The target is the ethyl tert-butyl ether degradation protein EthD from Helotiales.

Target sequence: MSLIVTVMYPKTETSTFDMDYYMKTHMPLVQEKWGSHGLKNWTVTKLDESGGYSVQALLWFESKEAWAKAGAAEGPTIMGDVPNFSSEQPLLVFGGEVERVV

Starting nanobody (VHH), numbered sequentially along the chain: EVQLVESGGGVVQPGGSLRLSCAASGFTFSVSAMYWYRQAAGIERELIASIANDGRTKYVDSVKGRFTISRDNSENTMYLQMNSLRAEDTGLYYCAAYLLSDDGNFPLYWGQGTLVTVSS

This is the structural model for those sequences.
Amino acid sequence: MSLIVTVMYPKTETSTFDMDYYMKTHMPLVQEKWGSHGLKNWTVTKLDESGGYSVQALLWFESKEAWAKAGAAEGPTIMGDVPNFSSEQPLLVFGGEVERVV
Amino acid sequence: EVQLVESGGGVVQPGGSLRLSCAASGFTFSVSAMYWYRQAAGIERELIASIANDGRTKYVDSVKGRFTISRDNSENTMYLQMNSLRAEDTGLYYCAAYLLSDDGNFPLYWGQGTLVTVSS
Repeated sequence: MSLIVTVMYPKTETSTFDMDYYMKTHMPLVQEKWGSHGLKNWTVTKLDESGGYSVQALLWFESKEAWAKAGAAEGPTIMGDVPNFSSEQPLLVFGGEVERVV
Repeated sequence: EVQLVESGGGVVQPGGSLRLSCAASGFTFSVSAMYWYRQAAGIERELIASIANDGRTKYVDSVKGRFTISRDNSENTMYLQMNSLRAEDTGLYYCAAYLLSDDGNFPLYWGQGTLVTVSS
């Protein structure tokens, strides 16, 4: 069963997020490190901040098992880059896709 | 077992300096981002400095120009050099890291804290 990892960056009065670094450096690092560990697809959304979050990433992994291996292998490296673009640590939420209508 | 052990706290006069150390073990230090937090009495812990796995640093405005975070990956140790200390810098200083847990998340792990007291 495929897994979606939802990554949400909180927005506060003092929070900062460098979208240019995120798109030019961090997400390419994610693709480089996790592409061989079952990462199938991802999107990045700049959110309306009224909901308390500024940026969302969705990561599609081929399975929960692939995520566990990817996280163990390269997760620390990817999370170690977070201070370079975000003052806030992301919230990670896990789930599966129920249905997609195209 | 993850361990983060702070040391180097003490009592100093305003304008003085201290160097804090954080000895880390039980995880791959060189790829982890590391953080310094502080907590004054009756207040929530606040992030004051961070150092990414590539060595880049960030600081909150209240400590910029006075505090310097650094790391030595060969010794699994992070440092905080604190200069021009002020009374409002008094508090417990914690090193911290977000580390992978069994549920696939990255919770925050803390050291025990080291006390810094700035008083005349």

All structures and effects on binding described here are inferred by computation, and none is measured.

## Mutant 1: positions 31, 32 and 106

Consider Val31 to Tyr, Ser32 to Arg and Phe106 to Asp in the binder. Relative to the starting design, which serves as the reference, predicted affinity is greatly lowered. In the reference, Val31 of CDR1 rests on target Pro76, Ser32 grazes target Gly80, and Phe106 of CDR3 covers target Gly75 and Met79. The mutant cannot be placed reliably. Putting a carboxylate on a nonpolar patch is one plausible cause.

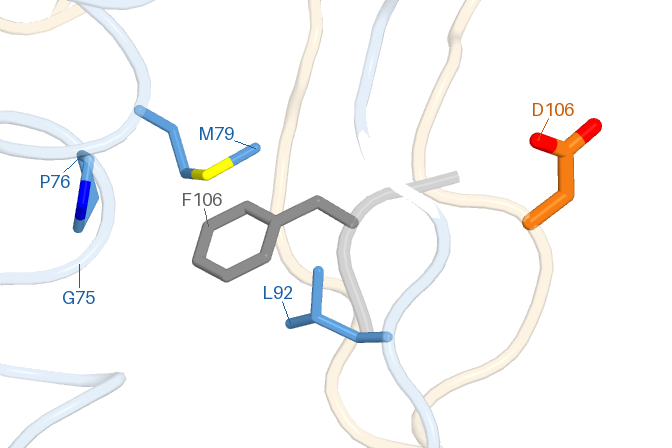
Phe106 to Asp, overlaid on the reference pose, with the old side chain gray, the new one orange, and target Gly75, Pro76, Met79 and Leu92 blue. Throughout, dashed lines are the polar contacts of just the one model drawn; only those that persist from model to model count as bonds in the text.

## Mutant 2: positions 31, 33 and 35

The likely effect of Val31 to Phe, Ala33 to Lys and Tyr35 to Asn, all in CDR1, is that predicted binding gets much weaker. The original residues lie against target Pro76, Gly80 and Pro83, and no dependable pose emerges for their replacements. Ala33 sits close to the latter two, where a long, charged lysine may not fit.

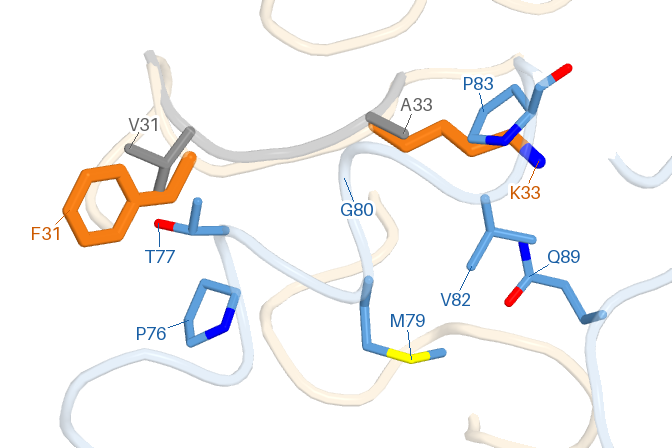
Val31 to Phe and Ala33 to Lys, overlaid on the reference pose near target Pro76, Gly80 and Pro83.

## Mutant 3: positions 33, 104 and 106

Computed against the reference, Ala33 to Val, Gly104 to Ser and Phe106 to Ile are together strongly negative for binding. Their new contacts are uncertain. Gly104 only skims target Trp67, Leu92 and Phe94, whereas the other two original residues pack closely. Branched valine may crowd target Gly80 and Pro83, and isoleucine lacks the flat ring that covers target Gly75.

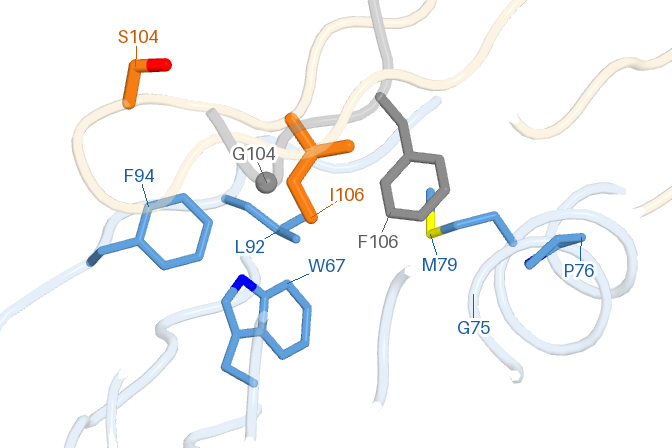
Phe106 to Ile and Gly104 to Ser, with target Trp67, Gly75, Met79 and Phe94.

## Mutant 4: positions 54 and 98

For Asp54 to Tyr in CDR2 with Tyr98 to Gln in CDR3, the modelled result is a large loss of binding relative to the reference. Asp54 hydrogen-bonds to target Asn84 despite the nearby negative charge of target Asp81, and Tyr98 lies against target Gln89. The mutant has no trustworthy pose, but losing these interactions may outweigh any relief of repulsion.

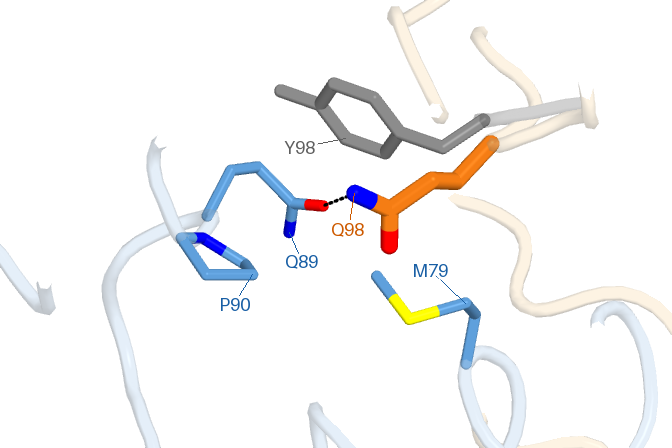
Tyr98 to Gln, with target Met79, Gln89 and Pro90.

## Mutant 5: positions 31 and 106

Val31 to His with Phe106 to His is predicted to weaken affinity sharply. No convincing complex is obtained. Both original side chains meet nonpolar surface, at target Gly75, Pro76 and Met79. Histidine offers a ring, but is probably too polar for this patch.

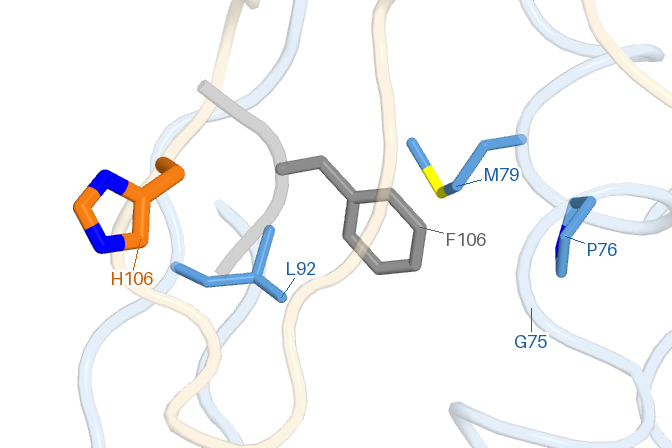
Phe106 to His, with target Gly75, Pro76, Met79 and Leu92.

## Mutant 6: positions 99, 100 and 104

Consider Leu99 to Val, Leu100 to Arg and Gly104 to Leu, all in CDR3. Expected affinity falls far below that of the reference. Beforehand, Leu99 has no persistent target contact, Leu100 touches target Ala72, and Gly104 hardly reaches the surface. The mutant's placement is unresolved, and the contacts do not reveal which substitution is responsible.

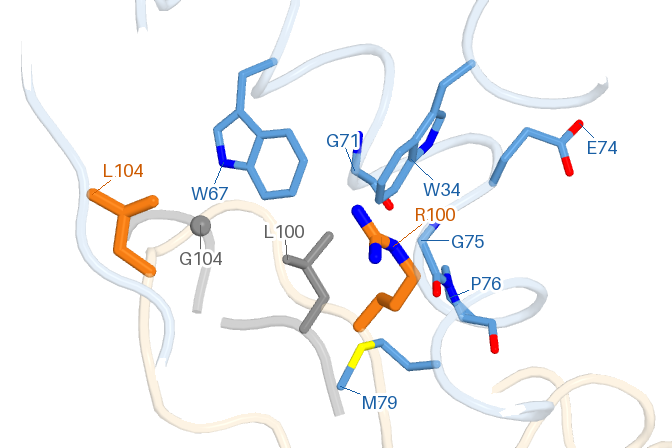
Gly104 to Leu and Leu100 to Arg, overlaid on the reference pose near target Trp67, Gly71, Glu74 and Met79.

## Mutant 7: positions 56, 58 and 100

The expected effect of Arg56 to Ile, Lys58 to Leu and Leu100 to Ser is much weaker binding. In the reference CDR2, Arg56 leans on target Asn84, while Lys58 brushes target Pro83 and Asn84. With no reliable new pose, the explanation is tentative: aliphatic side chains may suit that polar asparagine poorly, and serine may be too short to reach target Ala72.

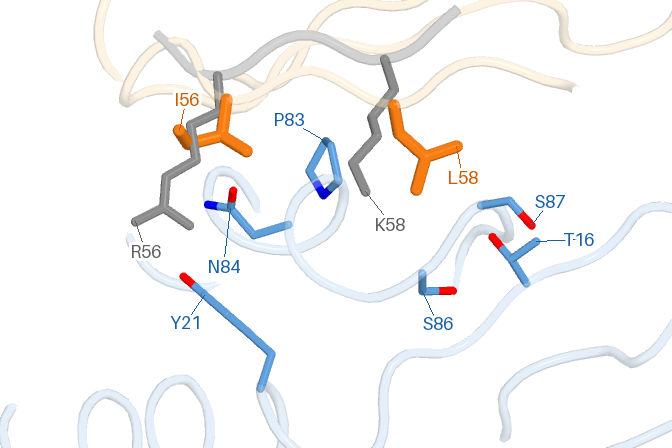
Lys58 to Leu and Arg56 to Ile, with target Tyr21, Pro83, Asn84 and Ser87.

## Mutant 8: positions 31 and 32

Val31 to Ile with Ser32 to Thr gives a computed outcome that is negative for binding. Ile31 keeps the contact with target Pro76, and the faint contact at position 32 moves from target Gly80 to Pro76. The added bulk finds no substantial new packing, although these small differences do not explain the loss.

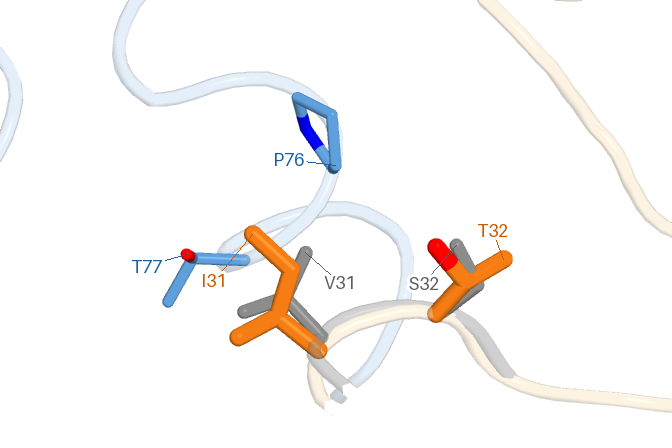
Val31 to Ile and Ser32 to Thr, with target Pro76 and Thr77.

## Mutant 9: positions 50 and 98

For Ser50 to Phe with Tyr98 to His, the predicted result is a heavy loss of binding, with no well-defined pose. Ser50 of CDR2 just reaches target Pro83, and the gap may be too narrow for a phenyl ring. Histidine may also reproduce the packing of Tyr98 against target Gln89 poorly.

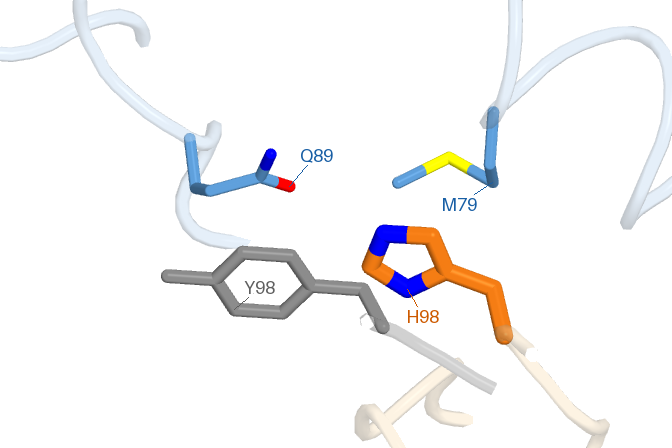
Tyr98 to His, with target Met79 and Gln89.

## Mutant 10: positions 104 and 107

Gly104 to Leu with Pro107 to Glu is predicted to improve affinity greatly. Where glycine made only glancing contact, Leu104 rests on target Ala68 and its backbone hydrogen-bonds to target Trp67. Position 107 has no lasting target contact before or after. Elsewhere, binder Tyr35 gains packing against target Gln89, and binder Arg56 and Tyr98 gain hydrogen bonds to target Tyr21 and the Pro90 backbone, respectively.

Replacing a glycine and a proline may reshape CDR3 and let the whole binder settle. Leu104 also occurs in mutant 6, so any benefit appears to depend on its neighbours. Both substitutions are carried forward in the new reference.

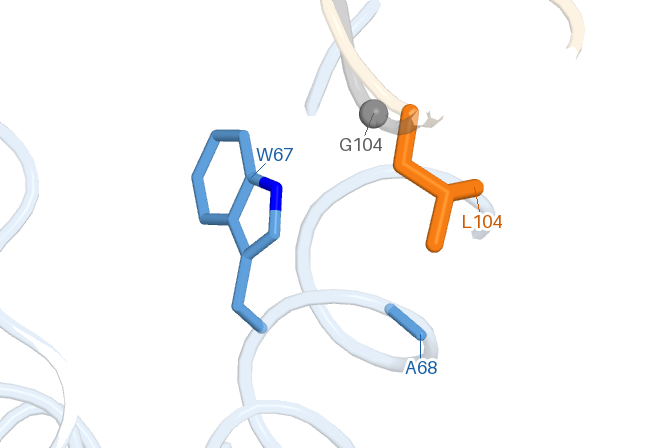
Gly104 to Leu, with target Trp67 and Ala68.

## Mutant 11: positions 52, 58 and 106

Consider Ala52 to Tyr, Lys58 to Trp and Phe106 to Leu. Relative to the new reference, modelled affinity is steeply lowered. In that reference, Ala52 abuts target Pro83, Lys58 hydrogen-bonds to the target Asn84 backbone, and Phe106 spans target Trp67, Gly75, Pro76 and Met79. The mutant finds no settled position. Large rings may crowd CDR2, while leucine probably covers less surface than phenylalanine.

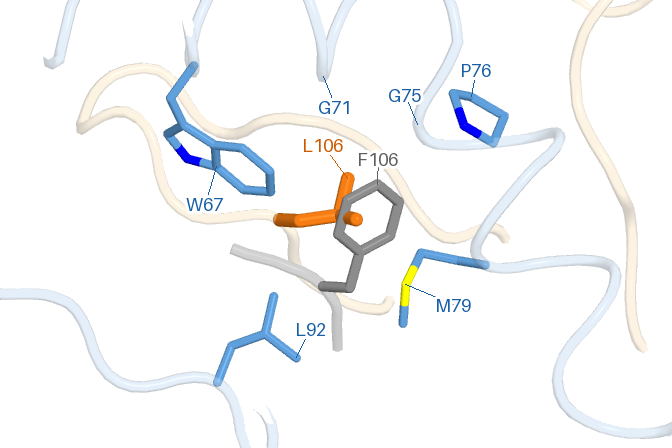
Phe106 to Leu, with target Trp67, Gly75, Pro76 and Met79.

## Mutant 12: positions 57, 98 and 100

The predicted effect of Thr57 to Ala, Tyr98 to Phe and Leu100 to Arg is that binding gets stronger. Leu100 touched target Ala72, whereas Arg100 lies along both Gly71 and Ala72 and hydrogen-bonds to the target Ala68 backbone. Phe98 retains the packing against target Met79, Gln89 and Pro90 but gives up the hydrogen bond, suggesting that the hydroxyl is dispensable. Position 57 in CDR2 makes no stable contact in either form.

Binder Leu104 shifts from target Ala68 to Lys64 and Phe94. Binder Asn105 loses a hydrogen bond to the target Leu92 backbone, and Phe106 loses its packing against target Trp67. Arginine's reach and polar tip may help, but its effect is not isolated, and it is also present in the unfavorable mutant 6. This mutant becomes the reference, with all three substitutions.

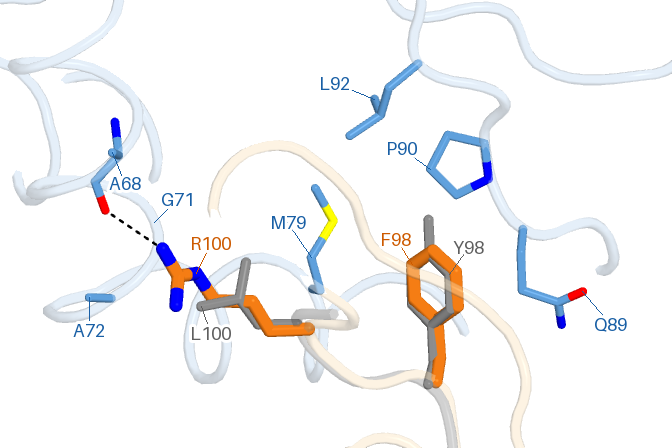
Tyr98 to Phe and Leu100 to Arg, with target Ala68, Gly71, Ala72, Met79, Gln89 and Pro90.

## Mutant 13: positions 52, 53 and 98

Computed against the reference, Ala52 to Gly, Asn53 to Ser and Phe98 to Leu are together negative for binding. Gly52 lacks the methyl group that met target Pro83. Ser53 preserves the packing and main-chain hydrogen bond with target Gly80 but loses the bond to the Thr77 backbone, perhaps because it is shorter. Leu98 trades target Pro90 for Val82. Binder Arg56 and Lys58 also lose their hydrogen bonds, consistent with a looser CDR2, although Lys58 now packs against target Asn84.

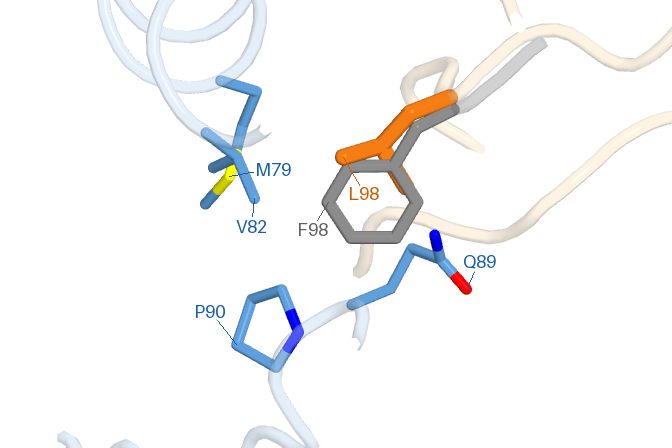
Phe98 to Leu, with target Met79, Val82, Gln89 and Pro90.

## Mutant 14: positions 50 and 54

For Ser50 to Ile with Asp54 to Phe, the modelled result is a large loss of binding. Ile50 still meets target Pro83, but Phe54 has no regular partner, and the hydrogen bond to target Asn84 is gone. Binder Tyr35 leaves target Pro83, and Arg56 loses its bond to target Tyr21. A new bond from Lys58 to the target Pro83 backbone and renewed contact of Phe106 with target Trp67 apparently do not compensate.

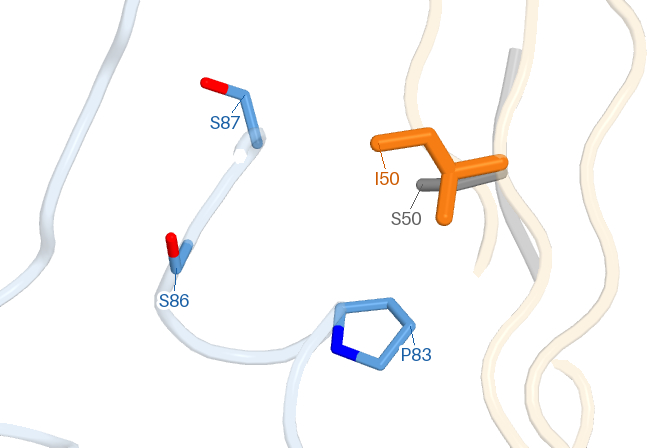
Ser50 to Ile, with target Pro83, Ser86 and Ser87.

## Mutant 15: positions 100 and 101

Arg100 to Trp with Ser101 to Gly leaves predicted affinity about as it is. Trp100 loses arginine's hydrogen bond but spreads over target Trp67, Ala68, Gly71 and Ala72, while position 101 remains without a consistent contact. Binder Leu104 returns from target Lys64 and Phe94 to Ala68, and Asn105 regains its bond to the target Leu92 backbone. The exchanges seem to cancel, and the reference is retained.

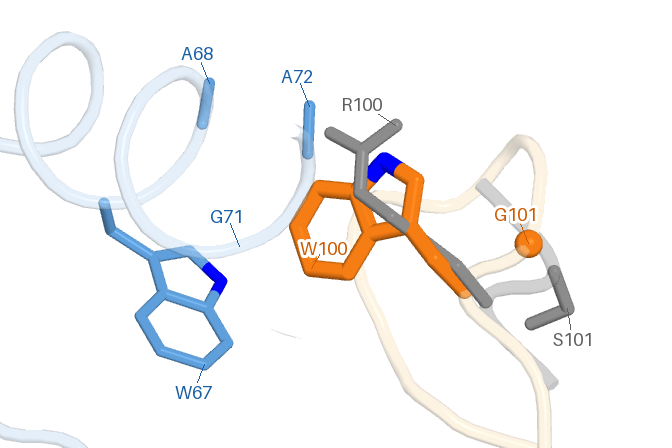
Arg100 to Trp and Ser101 to Gly, with target Trp67, Ala68, Gly71 and Ala72.

## Mutant 16: positions 51 and 106

Consider Ile51 to Val in CDR2 with Phe106 to Met. Relative to the reference, computed affinity is greatly lowered. Position 51 only grazes target Pro83 in either form. Met106 keeps target Met79 but loses Gly75, and binder Asn105 comes away from target Phe94. Loss of the flat ring is the likelier cause, although the substitutions are not tested separately.

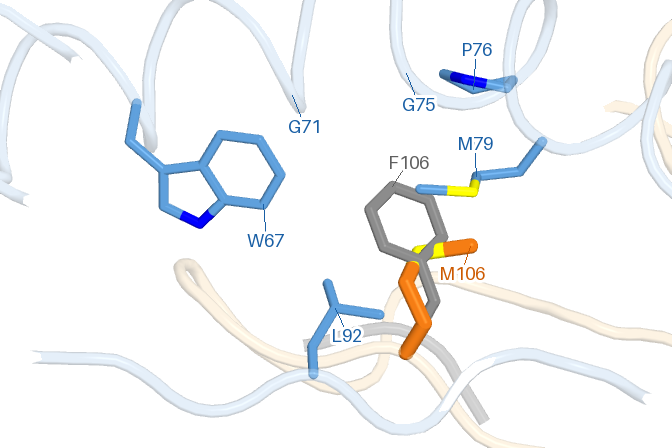
Phe106 to Met, with target Trp67, Gly75, Pro76 and Met79.

## Final design

The best design is mutant 12, which is predicted to bind far better than the start. It carries Thr57 to Ala, Tyr98 to Phe, Leu100 to Arg, Gly104 to Leu and Pro107 to Glu, and its interface is modelled with confidence.

Final sequence: EVQLVESGGGVVQPGGSLRLSCAASGFTFSVSAMYWYRQAAGIERELIASIANDGRAKYVDSVKGRFTISRDNSENTMYLQMNSLRAEDTGLYYCAAFLRSDDLNFELYWGQGTLVTVSS

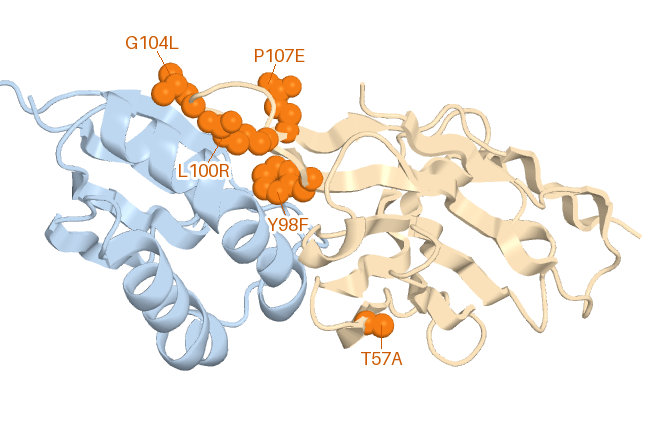
The final complex, with the target pale blue, the binder pale orange and the side chains that differ from the start as orange spheres.

## What the predictions favor

Every mutant combines substitutions, so preferences at single positions are inferred. Around target Gly80 and Pro83, the predictions favor the small binder residues Ala33, Ser50 and Ala52, with Val31 on target Pro76. They also favor a polar CDR2, in which Asn53, Asp54, Arg56 and Lys58 supply hydrogen bonds to target Thr77, Gly80, Asn84 and Tyr21. Binder Tyr35 and framework Tyr37 hydrogen-bond to target Gln89, which binder Leu108 also touches, and framework Leu47 rests on target Ser87.

In CDR3, the predictions favor Phe106 over target Gly75 and Met79, and phenylalanine or tyrosine at 98 against target Met79, Gln89 and Pro90. Position 100 accommodates arginine or tryptophan along target Ala68, Gly71 and Ala72, given suitable neighbours. Leu104 beside target Trp67, introduced with Glu107, accompanies the largest predicted gain.

The predictions argue against enlarging binder positions 31, 33, 50 or 52, trimming Ala52 and Asn53 together, or exchanging the charged CDR2 residues for aliphatic or aromatic ones, even where Asp54 lies near a like charge. Most consistently, they disfavor replacing Phe106: every mutant that does so fares far worse, even when the new side chain is hydrophobic.